Mutating a Nanobody Against an Arm DNA-Binding Domain

The target is an Arm DNA-binding domain-containing protein from Bacteroidales.

Target sequence: MATIKVKFRASSVEMKEGSLYYQVIHNRLARQVHTGYKLFPSEWDAGISEIVMDSGTEGGRRNYLLSVKTALAENLSRLRSIIAQQGCF

Starting nanobody, numbered sequentially like the target: DVQLVESGGGLVNPGGSLRLSCAASGRTFSIKEVGWFRQAPGKEREFVVAINRGGSTYDAVSLEGRFTISRDNAKNTVYLQINSLRPEDTAVYYCASTDFELDNPAGTFELYEYWGQGTLVTVSS

In silico complex, binder last:
Amino acid sequence: MATIKVKFRASSVEMKEGSLYYQVIHNRLARQVHTGYKLFPSEWDAGISEIVMDSGTEGGRRNYLLSVKTALAENLSRLRSIIAQQGCF
Amino acid sequence: DVQLVESGGGLVNPGGSLRLSCAASGRTFSIKEVGWFRQAPGKEREFVVAINRGGSTYDAVSLEGRFTISRDNAKNTVYLQINSLRPEDTAVYYCASTDFELDNPAGTFELYEYWGQGTLVTVSS
């Protein structure tokens, strides 16, 4: 019964990318898992917890953001599987 | 996939020292953290110490610094040095790894994906 959410932490430095991380809540304990991925605040919609791209997103940045979306989904599935497996100890 | 093999367990006298090894093979470049855990008879598995890819270490406060982790990247091997051994240190010791970078690796065994078979350390009374 683990809850895993993708979260974004904005940088305190103006115009600097913020960090994506997972928050894992299991057995009433909250833990954070670093993703290593960085986004600008305009690239994140906190209301739906999704990466967004606007018309100004150029090819290289767009490819990066698409790769991050894919990796987030794969890692989320993997984290859920690992926690479910260890719950059988 | 990652395979982990522990070695170096055995019978030791109280106050003695022992060095355990954890040899990693397979997709070792993906490993972000390696940790040592132990499980005494009739008890739950508990965290001992961990080392991340950057070389930072984290240890369980209750173990009072008697457990030291180190790494030899050329051999893909992580070591656990156990000093001042006590009878309550008797347990099966497990090496485990995760491909995820954790903020606080202590007490988070459910986030470790790969585990060795364990090596038994027995401290005589």

Every structure and outcome here is a computational prediction, and no binding has been measured.

The first candidate mutates Asn104 to Asp in the binder's CDR3 loop, where the asparagine makes no lasting target contact. In the computational screen, this is predicted to leave binding about unchanged. The aspartate also finds no partner, which probably explains the result, although binder Glu110 loses a hydrogen bond to target His26. The starting design remains the current lead.

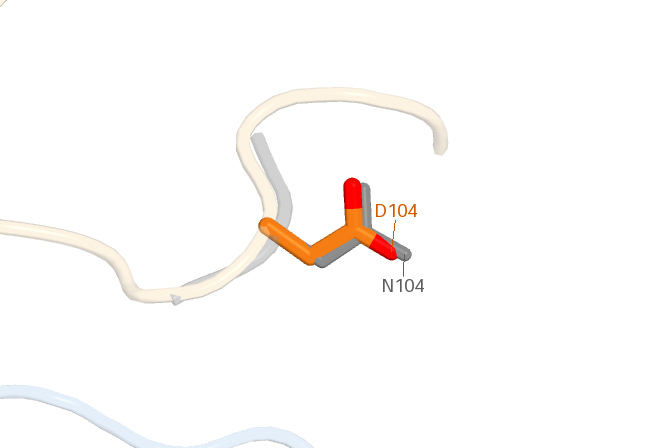
Asn104 to Asp, with the old side chain gray and the new orange; target residues, blue elsewhere, are too distant to appear. In every panel, a dashed line is a polar contact in that particular model; the text follows the consensus of the predictions, so the two can differ.

Leu111 to Arg replaces a CDR3 side chain resting against Ile83 on a target helix. If it is introduced, the predicted verdict is severe impairment. The binder cannot be placed reliably, plausibly because a charged group suits this hydrophobic surface poorly.

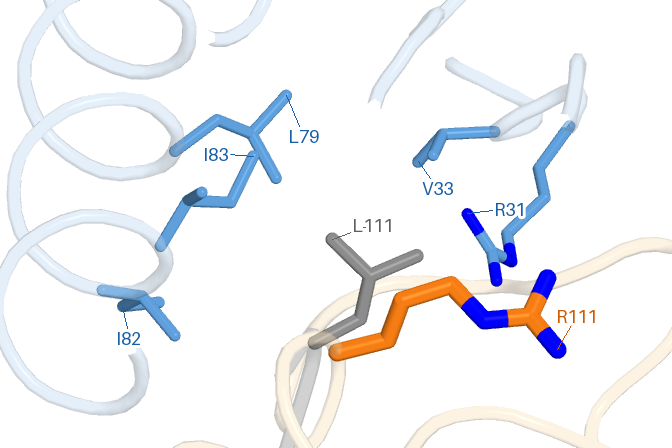
Leu111 to Arg, superimposed near target Leu79, Ile82 and Ile83.

The next candidate combines Phe100 to Gln, Thr108 to Lys and Phe109 to Trp in CDR3. Phe100 sits among target Val33, Asn75, Arg78, Leu79 and Ile82, while the other two touch target Arg31 and Phe89, respectively. With these mutations, predicted binding weakens sharply. No dependable complex emerges. Losing the ring between the target's strand and helix is a likely cause, though it is not tested separately.

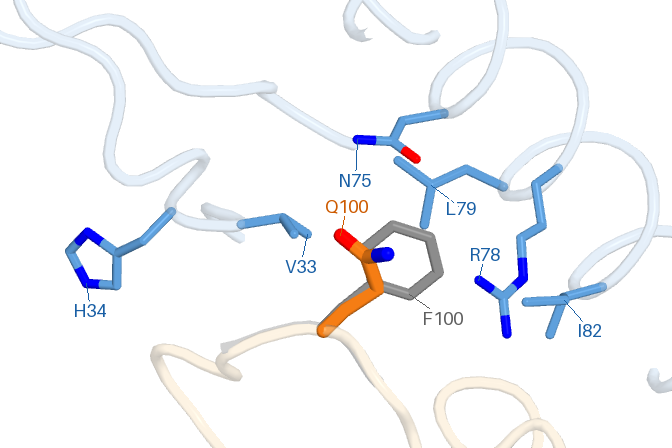
Phe100 to Gln, superimposed among target Val33, Asn75, Arg78, Leu79 and Ile82.

Glu101 to Ser, Phe109 to Glu and Tyr114 to Glu also alter CDR3. Glu101 forms a backbone hydrogen bond with target His34, Phe109 touches target Phe89, and Tyr114 grazes target Arg78. This binder is expected to grip the target less well. Its position is uncertain, but trading two aromatic rings for acids may cost hydrophobic contact.

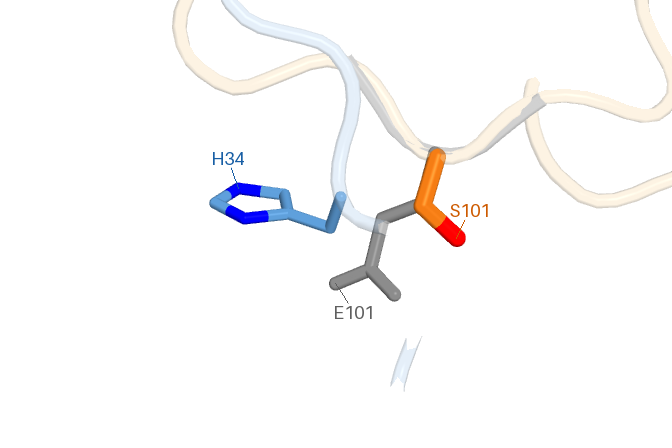
Glu101 to Ser beside target His34.

Glu110 to Arg reverses the charge of a CDR3 residue that hydrogen bonds to target His26, forms a salt bridge with Arg31 and touches Ile83. The mutant shows enhanced predicted binding and becomes the current lead. Arg110 makes a backbone hydrogen bond with target Phe89, which also meets binder framework residue Phe37. The new positive charge lies near target Arg31, so the gain may reflect a resettled loop more than any charge pairing.

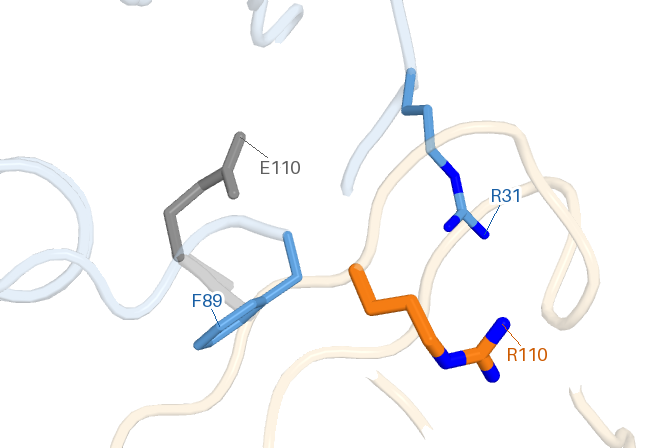
Glu110 to Arg, superimposed near target Arg31 and Phe89.

Leu111 to Trp enlarges a binder residue that now contacts target Val24, Ile82 and Cys88. The screen predicts much weaker binding and gives no reliable arrangement. Tryptophan is hydrophobic, so this result and the earlier arginine at 111 suggest that size matters here as well as polarity.

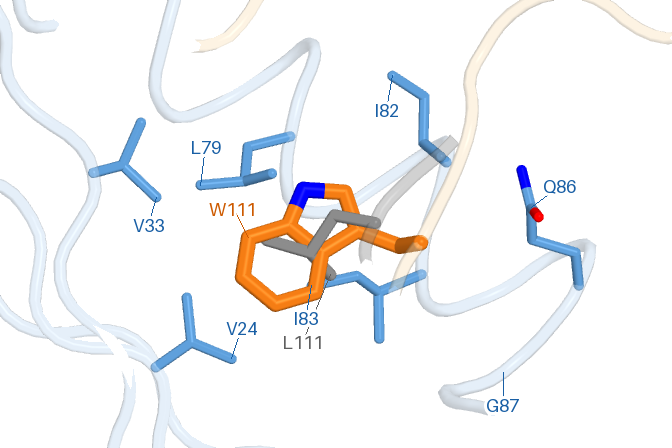
Leu111 to Trp among target Val24, Leu79, Ile82 and Ile83.

Tyr112 to Gln changes a CDR3 residue whose backbone hydrogen bonds to that of target Gly87. If it is introduced, binding is expected to be badly impaired. The complex becomes uncertain. Glutamine could make the same backbone bond, so the contacts do not explain the loss; perhaps the ring supports the loop.

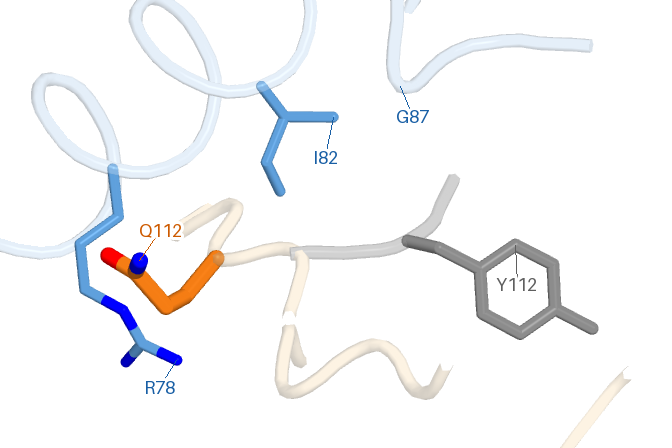
Tyr112 to Gln, superimposed near target Arg78, Ile82 and Gly87.

Asp103 to Pro, Tyr112 to Phe and Glu113 to Lys come together in CDR3. Asp103 forms a salt bridge with target Arg31 and pairs with the backbone of Gln32. Tyr112 bonds to target Gly87, and Glu113 bridges to target Arg78 while touching Ile82. With all three, modelled binding weakens greatly, leaving no trustworthy placement. Proline lacks a backbone hydrogen bond donor and lysine could repel Arg78, so either may contribute.

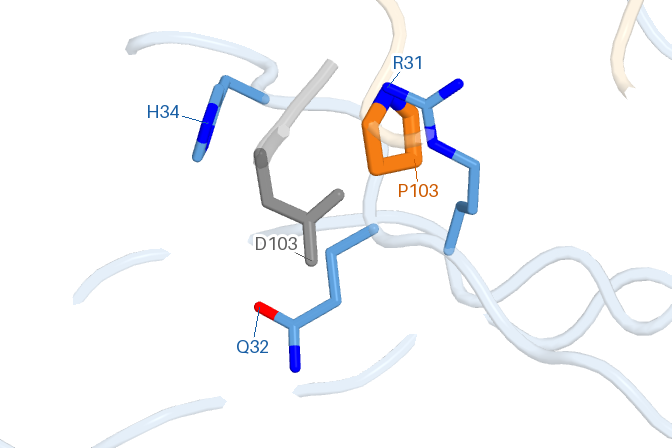
Asp103 to Pro, superimposed near target Arg31, Gln32 and His34.

Phe100 to Tyr adds a hydroxyl to the binder ring lodged between strand and helix, while Gly107 to Asp replaces a CDR3 residue that skims target Arg31. This binder is predicted to grip far worse. Tyr100 keeps the ring's contacts and hydrogen bonds to target Asn75, Asp107 brushes target Ala30, and binder Asp99 loses its salt bridge to target Arg78. Burying a hydroxyl or losing glycine's flexibility may outweigh the new bond.

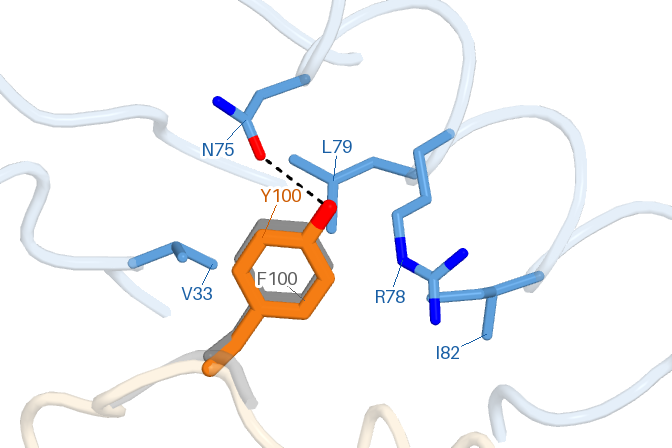
Phe100 to Tyr among target Val33, Asn75, Arg78, Leu79 and Ile82.

Leu102 to Asn and Asn104 to Asp alter two CDR3 neighbors of target Arg31, one lying against it and the other hydrogen bonding through its backbone. The mutant's computed binding is diminished. Both new residues make only glancing contact, and binder Asp103 shifts from target Arg31 to His34. Its lost salt bridge may account for part of the decline.

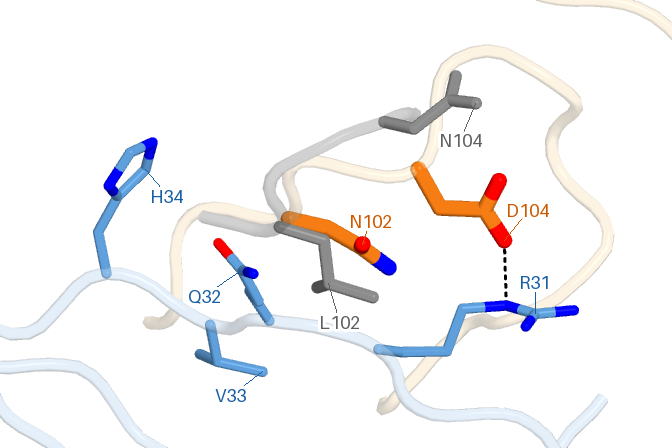
Leu102 to Asn and Asn104 to Asp along target Arg31 through His34.

Another candidate joins Glu101 to Asp, Asp103 to Glu and Arg110 to Tyr. The old residues form backbone hydrogen bonds with target His34, Gln32 and Phe89, respectively, and the latter two lie by target Arg31. The screen predicts stronger binding, and all three mutations enter the current lead. Both acids keep their backbone pairing, while Tyr110 lies against target His26 and Cys88. Replacing a repelled charge with a ring plausibly helps, but the credit cannot be divided.

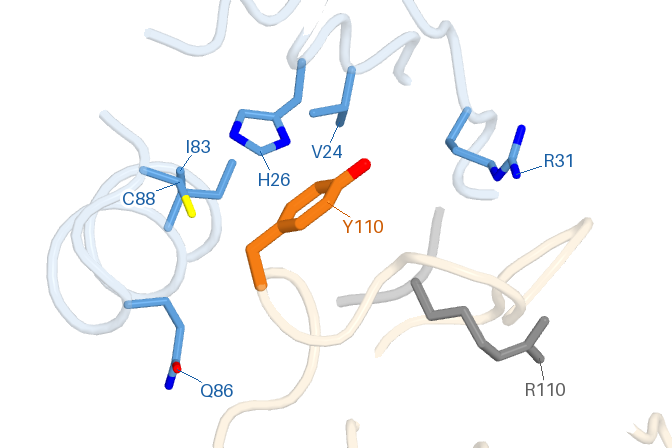
Arg110 to Tyr, superimposed near target Val24, His26, Arg31 and Cys88.

Asp99 to Ser, Phe109 to Gly and Tyr114 to Asp shrink three CDR3 residues. Asp99 forms a salt bridge with target Arg78, which Tyr114 grazes, and Phe109 now touches target Gln86 and Cys88. If these are introduced, the predicted verdict is impairment. Ser99 hydrogen bonds to Arg78, while the other two lose steady contact. The missing charge pair and ring contacts may both matter.

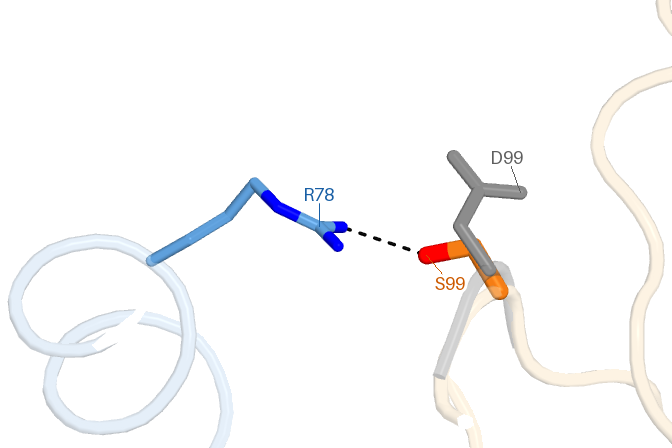
Asp99 to Ser beside target Arg78.

Next come Glu103 to Ile, Phe109 to Asp and Glu113 to Leu. Glu103 lies along target Gln32 and His34, Phe109 meets target Gln86 and Cys88, and Glu113 pairs with target Arg78. With these mutations, expected binding weakens steeply. No reliable complex is found, perhaps because each mutation swaps charged for nonpolar character or the reverse.

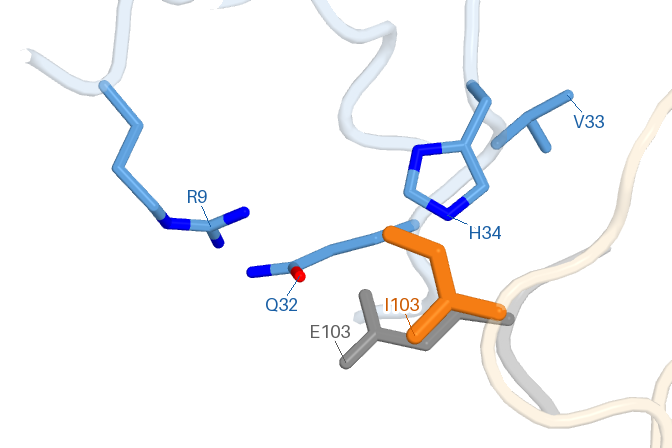
Glu103 to Ile near target Arg9, Gln32, Val33 and His34.

Leu102 to Asn and Leu111 to Ile replace one binder leucine touching target Val33 and another touching target Val24 and Ile83. This binder is predicted to grip much worse, and its position is unresolved. Asparagine is polar and isoleucine branches closer to the backbone, so either could spoil a hydrophobic fit.

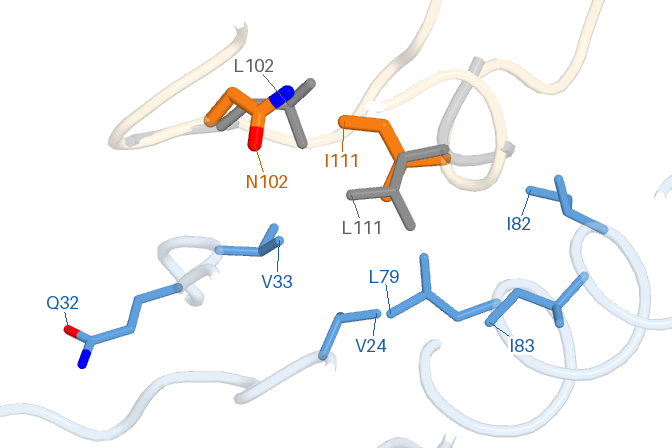
Leu102 to Asn and Leu111 to Ile near target Val24, Val33 and Ile83.

Phe29 to Ser changes a CDR1 residue with no lasting target contact, alongside Asn104 to Asp, where the asparagine now touches target Arg31. The mutant's predicted binding is roughly preserved, and the current lead stands. Ser29 remains unengaged and Asp104 only brushes Arg31, so probably little changes at the interface.

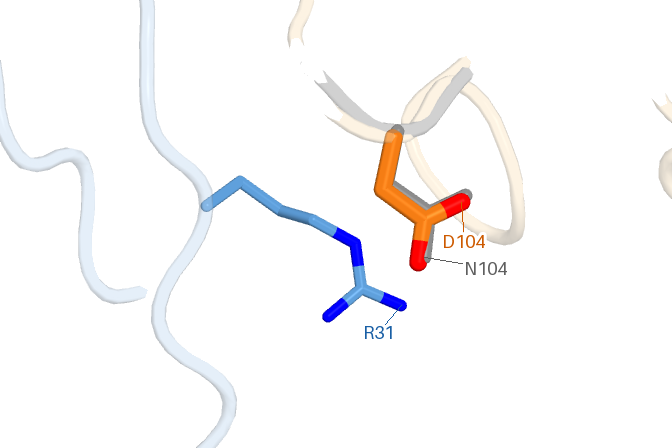
Asn104 to Asp beside target Arg31.

Asn104 to Asp is then paired with Thr108 to Met, both old binder residues touching target Arg31. The screen predicts stronger binding, and this pair joins the current lead. Asp104 now forms a salt bridge with Arg31, while Met108 spans target Arg31 and Val24. Since Asp104 brings no gain in earlier candidates, methionine may add hydrophobic contact and help position the bridge, though it is never tested alone.

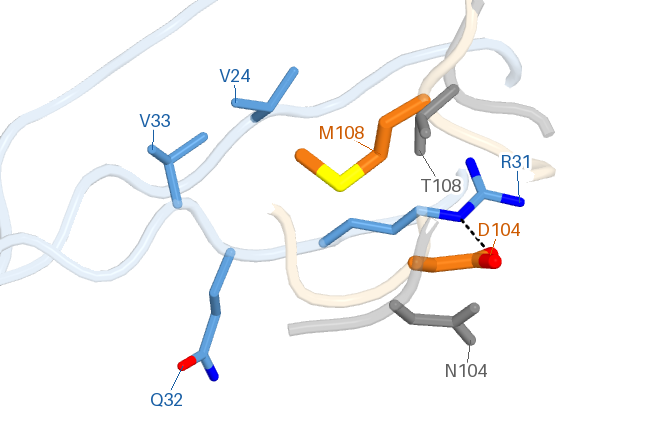
Thr108 to Met and Asn104 to Asp near target Val24 and Arg31.

Tyr110 to Asp replaces a binder ring now resting on target Val24 and His26. If it is introduced, the computed verdict is severe impairment. Asp110 hydrogen bonds to His26 but loses Val24. Glutamate here also fares worse than arginine, suggesting that this site disfavors an acid even when it finds a partner.

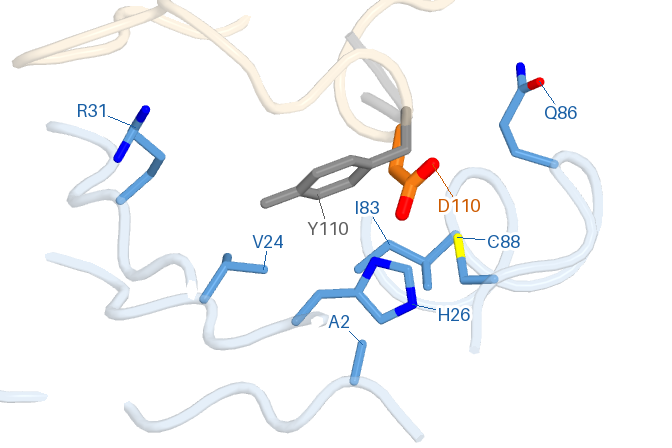
Tyr110 to Asp near target Val24, His26, Arg31 and Ile83.

The best design carries Glu101 to Asp, Asp103 to Glu, Asn104 to Asp, Thr108 to Met and Glu110 to Tyr. It has a confidently modelled interface and is predicted to bind far better than the start.

Final sequence: DVQLVESGGGLVNPGGSLRLSCAASGRTFSIKEVGWFRQAPGKEREFVVAINRGGSTYDAVSLEGRFTISRDNAKNTVYLQINSLRPEDTAVYYCASTDFDLEDPAGMFYLYEYWGQGTLVTVSS

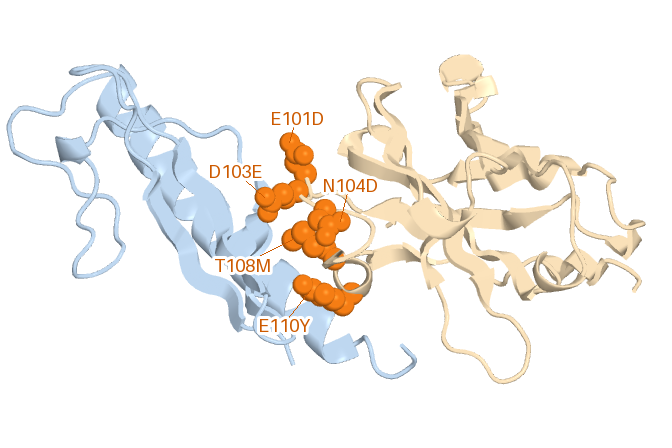
The final complex, with the target pale blue, the binder pale orange and mutated side chains as orange spheres.

The predictions favor a binder whose CDR3 covers the hydrophobic surface between the target's strands and helix. They favor phenylalanine at 100, leucines at 102 and 111, and Met108 and Tyr110 against target Val24. Binder Phe109 joins framework Phe37, Arg45 and Trp115 around target Phe89. Acids belong beside the target's arginines, with Asp99 and Glu113 facing Arg78 and Asp104 facing Arg31. The backbones of binder residues 101 and 103 pair with target His34 and Gln32, and that of Tyr112 bonds to target Gln86.

The clearest changes to avoid in the binder, each tested alone, are arginine or tryptophan at 111, glutamine at 112 and aspartate at 110. Combined mutations also argue, less directly, against making positions 100, 102 or 109 more polar, or removing the acids that face target Arg78.